Mutating a minibinder against a Rieske domain-containing protein

The surface covered by this binder was a patch of strands and loops, with a little helix, on a Rieske domain-containing protein from Bacteria candidate phyla. It offered a mix of aromatic, aliphatic and charged side chains. The binder had 94 residues and faced the patch with two helices and the loop between them.

Target sequence: MARVKVLELAALPPGQAALVSVEGQDVALFHRGNEIFAIGNTCPHQGGNLADGFIEGTIVTCPLHGWEFDLPSGACMTIPGESVPRYAVTVEDGAVFLEEAP

Starting binder: HLHIIYIILILYYYNKIEKEAQKMRRILERGLERAYQEYLRSRDSSGGEPRVIPEPQEGLTEEERRELRELKRIQRPYQREEDRLIREYERLQQ

Predicted starting complex, target first:
């Protein structure tokens, strides 16, 4: 897949999250330390927005019912076998790009 | 009758999950309020743009972070049991 620019890096300062839409899919971005992680935004439990979740380390917790997702992989830590899509992120010339759309 | 028993059990665990989730949301609301007040204070001194919306975790105390971790720990077995019961119920309904 060709990579897609989704936002300017300045719009996602360290410690912040953002919601973007890529090819009709909602994707949550998280700027953690020197890395940006990107996962599908919709919690598979009951549709909570993961971009609105709270983060500790590299785990985001869905704000509705507390399902936890590993940011590097998209795996659900709460229910084994559940996951959200994971996207590869690159930053070039002050812009954030996503790759590997499903 | 078996159908009704599954519904009662699923609701029992859902209510357990929701009780802890409400506690977590109240903690996060306090954290967000603190972070937002700090953001407003810094904005008034700088006048910058674009506006960065604070995240709830930015305003949490260490005690609140510990409390959130404990609430998640309490929730996890209820979350797993709810999921198991829903899957079993759906299998029986075919």
């Amino acid at each position: 897949m060709a990579r897609v620019k989704v936002l300017e890096l300045a719009a996602l300062p360290p410690g912040q999250a953002a919601l973007v839409s890529v090819e009709g899919q909602d994707v949550a971005l998280f700027h953690r330390g020197n890395e940006i992680f990107a996962i599908g935004n919709t919690c598979p439990h009951q549709g909570g927005n993961l971009a609105d979740g709270f983060i500790e380390g590299t785990i985001v917790t869905c704000p509705l019912h507390g399902w936890e997702f590993d940011l590097p992989s998209g795996a659900c830590m709460t229910i084994p076998g559940e996951s959200v899509p994971r996207y590869a992120v690159t930053v070039e010339d002050g812009a954030v790009f996503l790759e590997e759309a499903p | 009758h078996l159908h009704i028993i599954y519904i009662i059990l699923i609701l029992y665990y859902y209510n357990k999950i929701e009780k802890e989730a409400q506690k977590m949301r109240r903690i996060l609301e306090r954290g967000l309020e603190r972070a937002y007040q700090e953001y407003l204070r810094s904005r008034d001194s700088s006048g910058g743009e674009p506006r960065v919306i604070p995240e709830p975790q930015e305003g949490l105390t260490e005690e609140e972070r510990r409390e959130l971790r404990e609430l998640k720990r309490i929730q996890r077995p209820y979350q797993r049991e709810e999921d198991r019961l829903i899957r079993e119920y759906e299998r029986l309904q075919q």

Every structure and outcome here came from computing and comparing complexes, and nothing was measured. Each mutant was built on the current lead, meaning the best design so far, and its mutations were carried forward only where stated. Target residues are labelled as such, and all others belong to the binder.

Next to the starting design, the V52H+K72H mutant was predicted to bind far worse. K72 in helix 2 had rested on target F54, hydrogen-bonded to target T61 and paired with target E68, while V52 in the loop had touched target Q16. The mutant could not be placed reliably. A shorter, mostly neutral histidine probably replaced the lysine poorly, though neither mutation was tested alone.

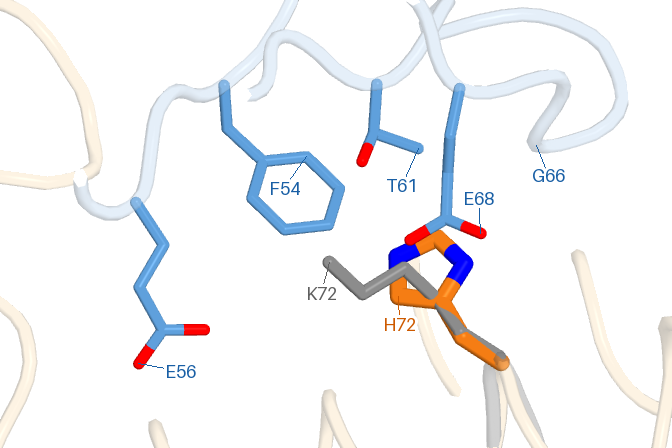
K72H laid onto the earlier design's pose, with the old side chain gray, the new one orange and target F54, E56, T61 and E68 blue. These views use one predicted model apiece and draw its polar contacts as dashes; the text follows the consensus of the predictions, so the two can differ.

With M24F+R76V, the binder's predicted affinity fell. M24 in helix 1 had only grazed target F54 and G66, whereas R76 in helix 2 had formed a salt bridge with target E68. No dependable pose emerged. Valine could not have kept that charge pair, and the rigid phenylalanine may also have fitted badly.

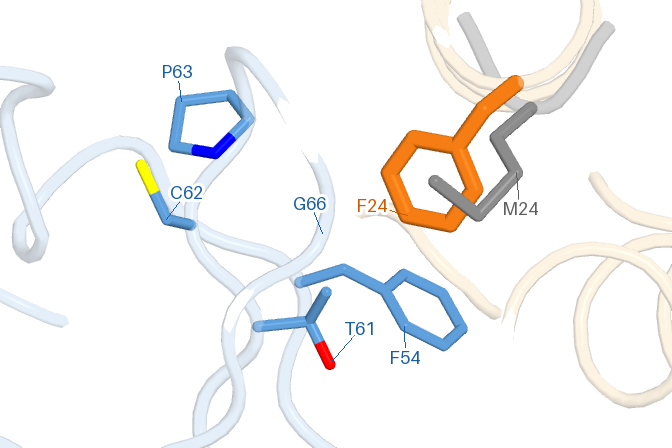
M24F beside target F54, T61, P63 and G66.

Between the starting design and E55R+K72R, the better predicted binder was the mutant, which became the current lead. R72 kept the salt bridge to target E68 and added one to target E56. In the loop, R55 hydrogen-bonded to the backbone of target A51 and G53 instead of target A17. Elsewhere, M24 settled against target P63 and G66, and L60 against target F54. Arginine's reach and charge plausibly suited this acidic surface.

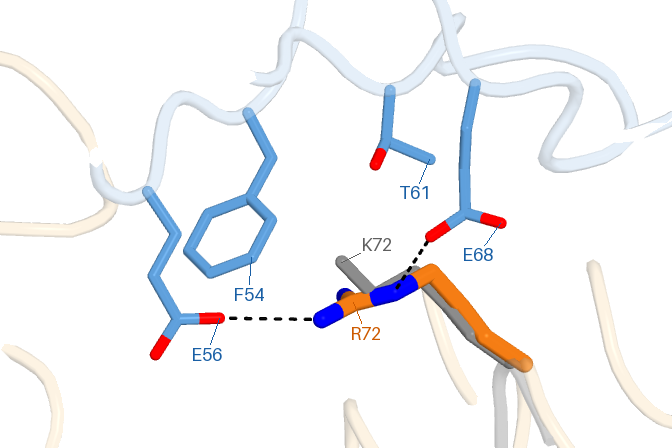
K72R with target F54, E56, T61 and E68.

Making L28I+Q57T+R72M was expected to compromise binding severely. L28 and Q57 had both leaned on target F54, and R72 had bridged target E56 and E68. The mutant had no trustworthy pose. Losing the charge at position 72 was a likely cause, although the two β-branched replacements could have contributed.

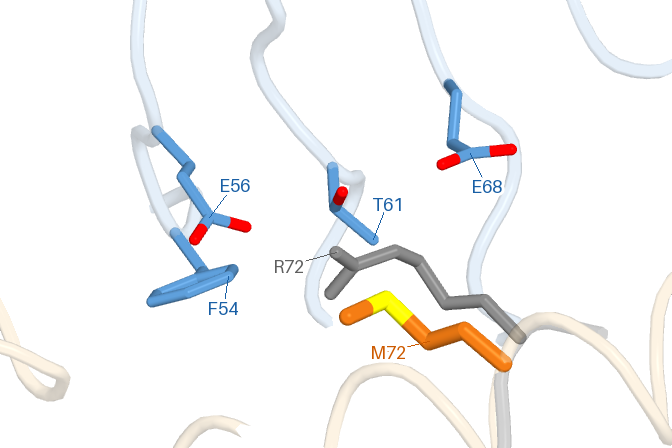
R72M laid onto the earlier design's pose, near target F54, E56, T61 and E68.

Modelled binding after Y14N+L28Y+R76H was much weaker. Y14 had packed against target H65 and hydrogen-bonded to it, but the smaller N14 merely brushed target Q46. H76 touched target T78 and offered target E68 a hydrogen bond in place of a salt bridge. Y28 stayed on target F54, while M24 and L60 lost their recent packing. Any of these changes could have shared the blame.

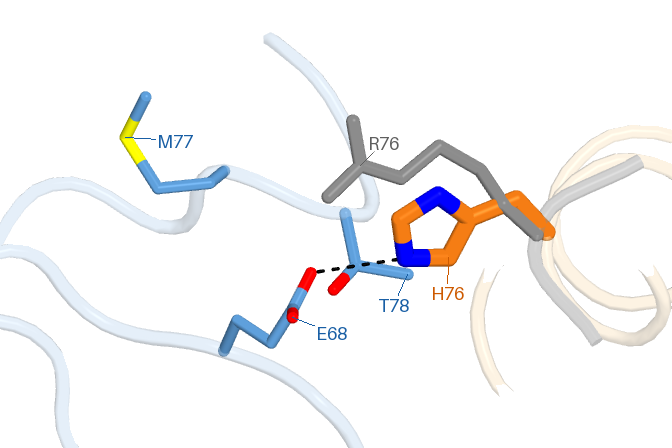
R76H beside target E68, M77 and T78.

R72D on its own greatly weakened predicted binding. It put a short, negative side chain where arginine had spanned target E56 and E68, and the complex could no longer be modelled with confidence. Lost reach and charge repulsion were the natural explanation, consistent with the poor showing of the mutants carrying histidine or methionine here.

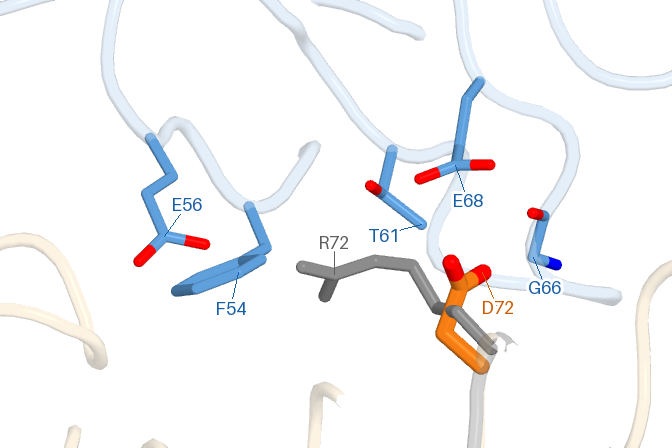
R72D laid onto the earlier design's pose, among target F54, E56, T61 and E68.

Compared with the current lead, Q57W+D83M was predicted to bind about equally well. W57 retained contact with target F54 and I55 and extended to target A17 and G53. M83 in helix 2 kept target I79 and added target W67. Covering more surface with hydrophobic side chains brought no clear gain, for reasons the contacts did not reveal.

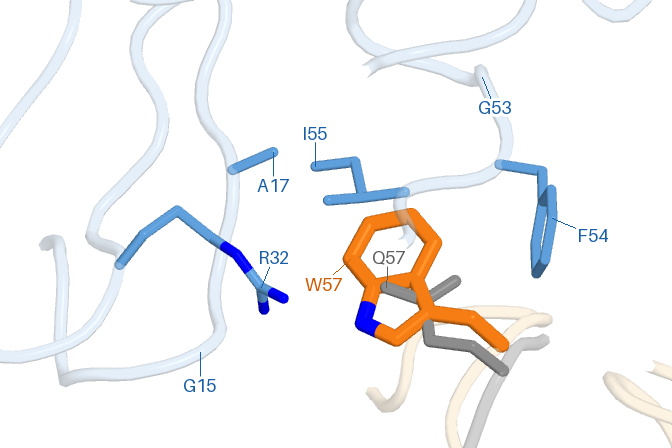
Q57W with target A17, G53, F54 and I55.

When the binder was given Y36K+E82M, its computed affinity dropped. Position 36 had no consistent target contact before or after, and binder E82 had only skimmed target H45. The pose nevertheless shifted, taking M24 off target P63 and G66 and breaking the hydrogen bond from R25 to the backbone of target L64. The mutated residues' own contacts did not explain this.

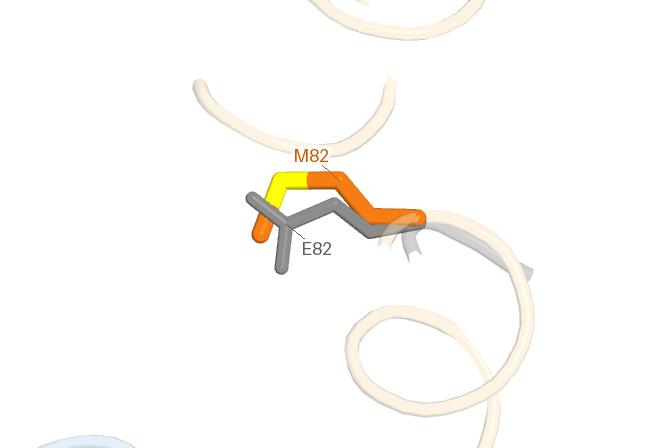
E82M with the old binder laid onto the new pose and no target residue close enough to draw.

Of the current lead and M24I+I53P+E58D, the lead was by far the better predicted binder. M24 had lain against target P63 and G66, while E58 and the backbone of I53 had hydrogen-bonded to target Q16. No convincing pose was found for the mutant. Proline lacks a backbone NH, aspartate is shorter than glutamate and isoleucine is less flexible than methionine, so each was a plausible culprit.

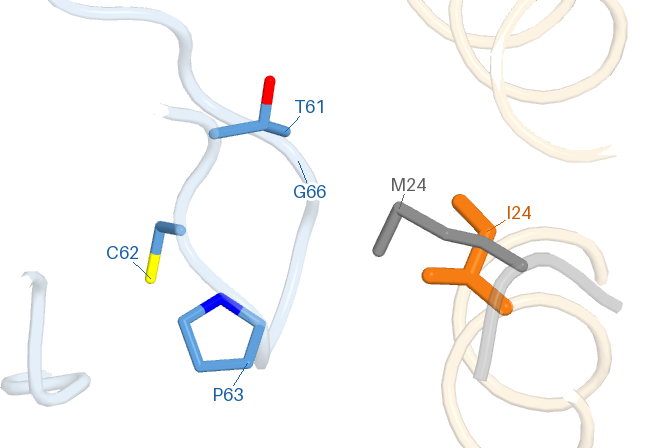
M24I near target T61, C62, P63 and G66.

The reversion R55E was expected to impair binding badly. Arginine had touched target Q16 and bonded to the backbone of target A51 and G53, and with glutamate the binder's placement became uncertain. This single mutation showed that R55 mattered even with R72 present, perhaps because it supplied hydrogen-bond donors and positive charge.

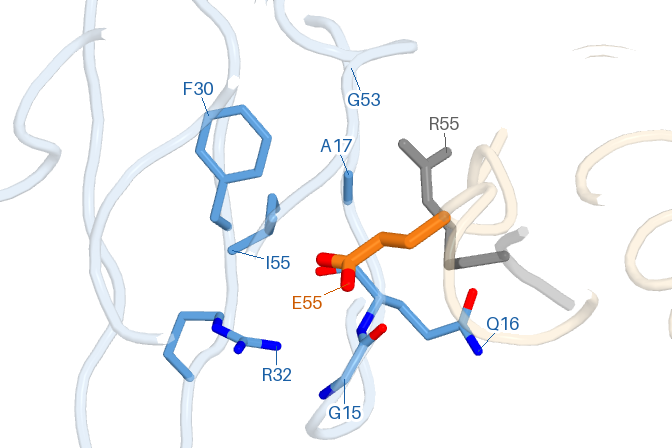
R55E among target Q16, A17, G53 and I55.

Predicted binding after Q79N was much stronger, and this mutant became the current lead. Like the glutamine, N79 in helix 2 hydrogen-bonded to the backbone of target H65 and sat against target W67 and T78, but it also made a hydrogen bond to target W67. Removing one methylene apparently positioned the amide to serve both partners. Farther away, Q57 gained a bond to the backbone of target G15, and R65 engaged target I55 and E56.

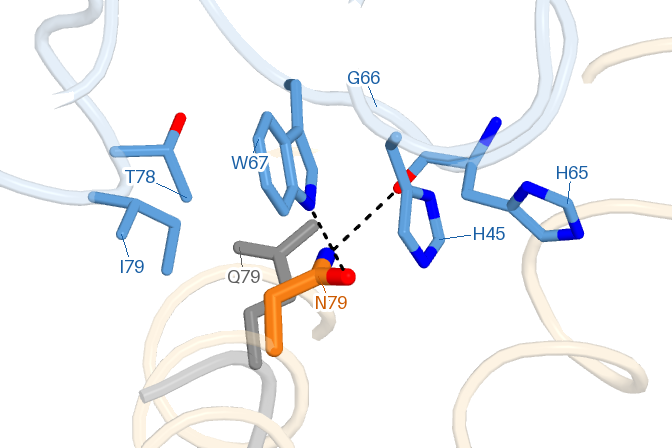
Q79N with target H65, W67 and T78.

R55Y+R69K sharply weakened modelled binding. In the new lead, R55 had formed a salt bridge with target D52, and R69 another with target E56. Both disappeared, although Y55 spread across target G15, Q16, A17, R32 and I55 and found backbone hydrogen bonds. K69 still touched target E56 but left target F54. The extra packing seemingly could not replace the charge pairs.

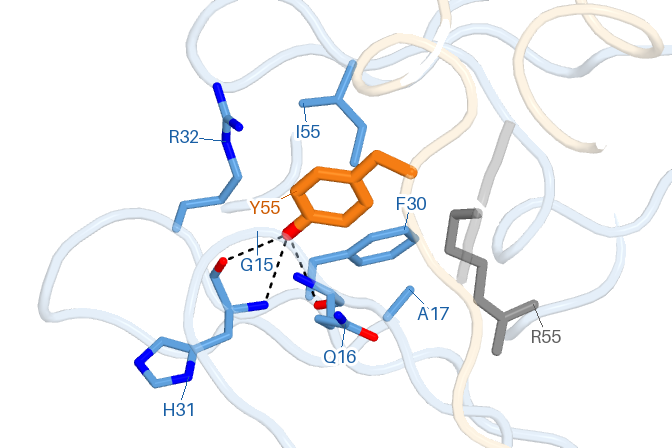
R55Y with the old binder laid onto the new pose, near target Q16, A17, H31 and R32.

Next to the current lead, V52Y+R76K was computed to bind about as well. Y52 lay against target Q16, giving up valine's packing on target A11 and A18 and its backbone bond to the former. K76 preserved the salt bridge to target E68. Taken with the earlier valine and histidine mutants, this suggested that positive charge was the useful feature at position 76.

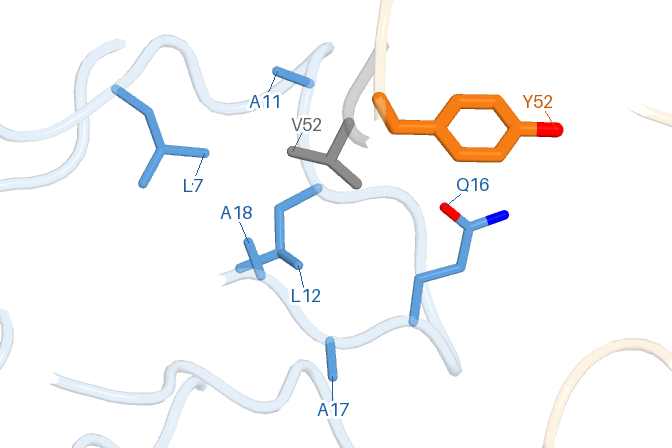
V52Y beside target A11, Q16 and A18.

With R80V, predicted affinity held roughly steady. R80 in helix 2 had hydrogen-bonded to the backbone of target M77 and T78, whereas valine scarcely reached target T78 and I79. Those bonds evidently added little overall, so not every well-connected arginine was essential.

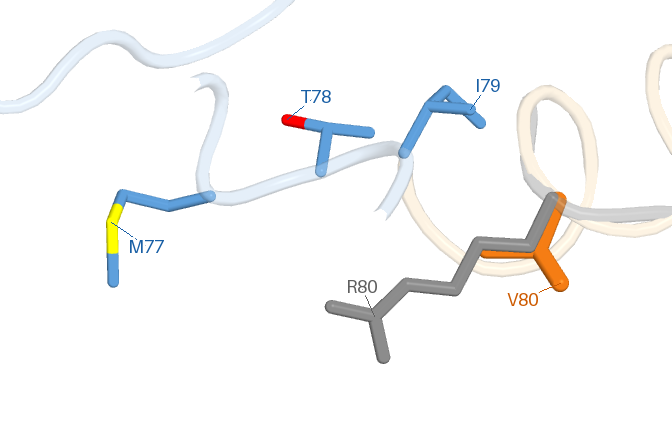
R80V with target M77, T78 and I79.

Between the current lead and I17H+A21M, the predictions strongly preferred the lead. Both helix 1 positions had rested on target H65. H17 added a bond to that residue's backbone, and M21 spread over target P63 through G66. However, E18 lost its bond to target H65, M24 left target P63, and R72 lost its bond to target T61. The bulk at position 21 may have displaced the surrounding interface.

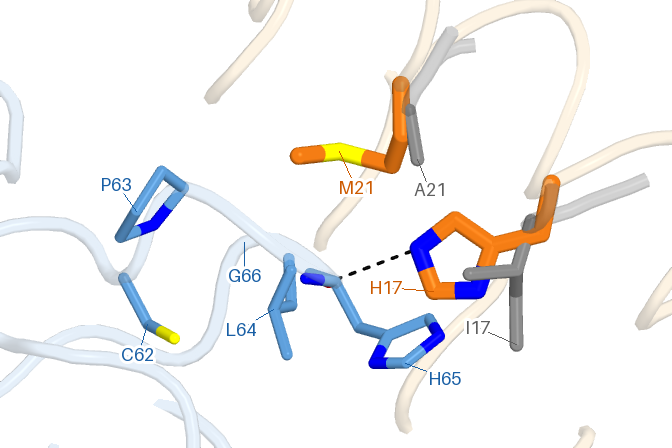
I17H+A21M beside target P63, L64, H65 and G66.

A21E was expected to compromise binding heavily. Alanine had nestled against target H65, but glutamate made only glancing contact with target Q46 and L64. Hydrogen bonds from E18, R25 and N79 to target H65, L64 and W67, respectively, were lost. Since both larger residues tried here accompanied large losses, position 21 probably needed to stay small.

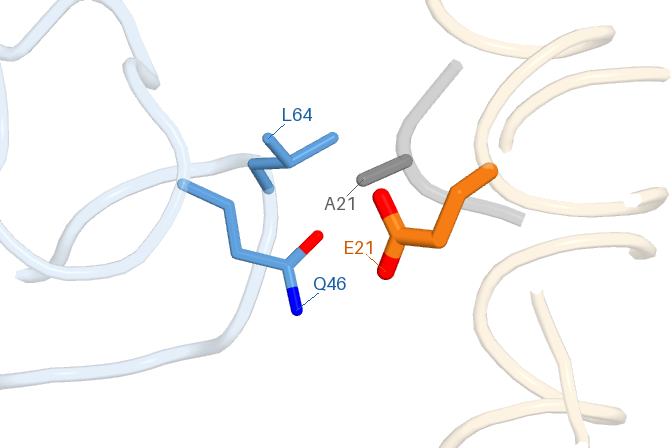
A21E with the old binder laid onto the new pose, near target Q46 and L64.

Computed binding after I53E+Q75M+D83N was stronger, and all three mutations were carried into the current lead. M75 in helix 2 packed against target H65, which glutamine had hardly reached. E53 remained at the fringe of target A17, and N83 kept the contact with target I79. Methionine against the histidine was the most visible change, but removing a negative charge at position 83 might also have helped, and no mutant separated them.

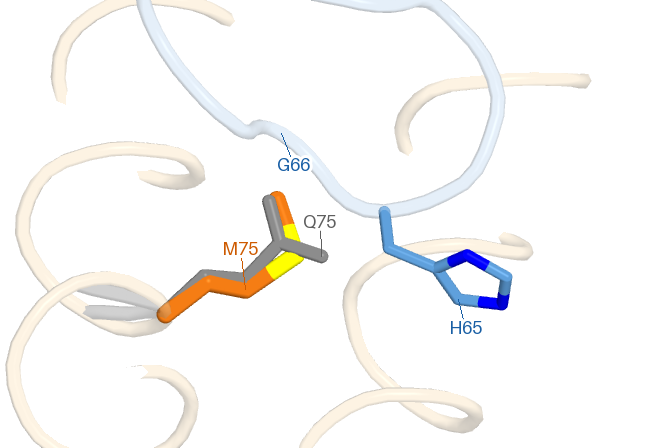
Q75M beside target H65 and G66.

L28V+R55A+R65M weakened predicted binding. A55 lost the salt bridge to target D52, and M65 traded contacts with target F54 and the backbone of target I55 for packing against target E56. V28 still reached target P63 and added target F54. The result fitted the other losses seen on replacing R55, without isolating that cause.

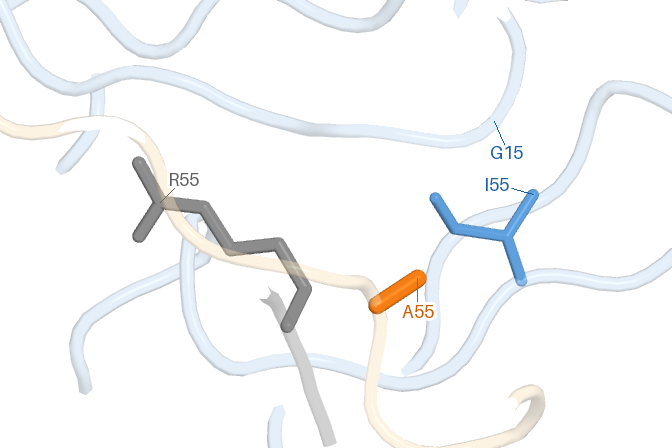
R55A with the old binder laid onto the new pose, near target G15 and I55.

Set against the current lead, E49L+V52P+N83Y was predicted to bind about equally well. Position 49 went from marginal contact to no lasting contact. P52 still touched target A11 but lost the backbone bond to it, along with packing on target L7 and A18. Y83 added target W67 and a hydrogen bond to target E82, while E18 lost its bond to target H65. Either gains and losses cancelled, or these contacts mattered little.

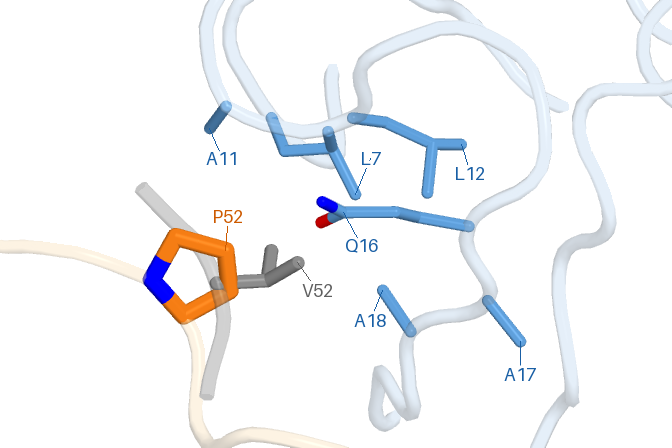
V52P with target L7, A11 and A18.

The best design overall was the starting binder with I53E+E55R+K72R+Q75M+Q79N+D83N, and it was predicted to bind far better than the start.

Final binder: HLHIIYIILILYYYNKIEKEAQKMRRILERGLERAYQEYLRSRDSSGGEPRVEPRPQEGLTEEERRELRELRRIMRPYNREENRLIREYERLQQ

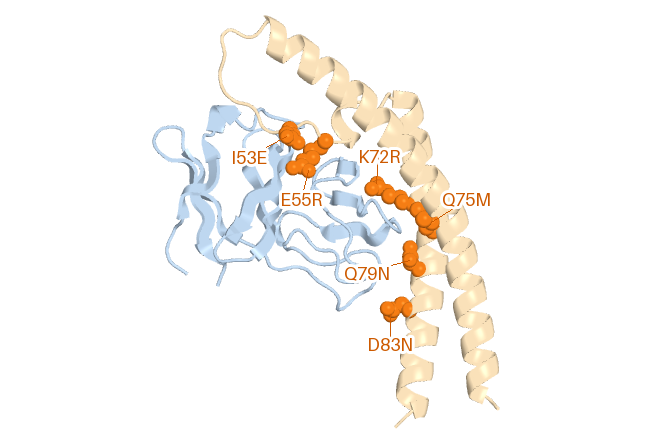
The whole final complex, with the target pale blue, the binder pale orange and side chains that differ from the start as orange spheres.

Overall, the predictions favored positive side chains facing the target's acids: arginine at 72 between target E56 and E68, arginine at 55 near target D52, and arginine or lysine at 76 for target E68. R69 also paired with target E56, though its value was never isolated. Around target H65 and W67 they favored a close fit, with a short amide, asparagine, at 79 and a small alanine at 21. Methionines at 24 and 75 supplied packing there, supported only by combined mutations, while L60 and L68 covered target F54.

Positions 52, 57, 80 and 83 each accepted quite different side chains in at least one mutant, and extra contact area alone did not reliably improve predicted binding. The changes to avoid were acidic or neutral replacements at 55 and 72, added bulk at 21 and, less certainly, loss of the positive charge at 76.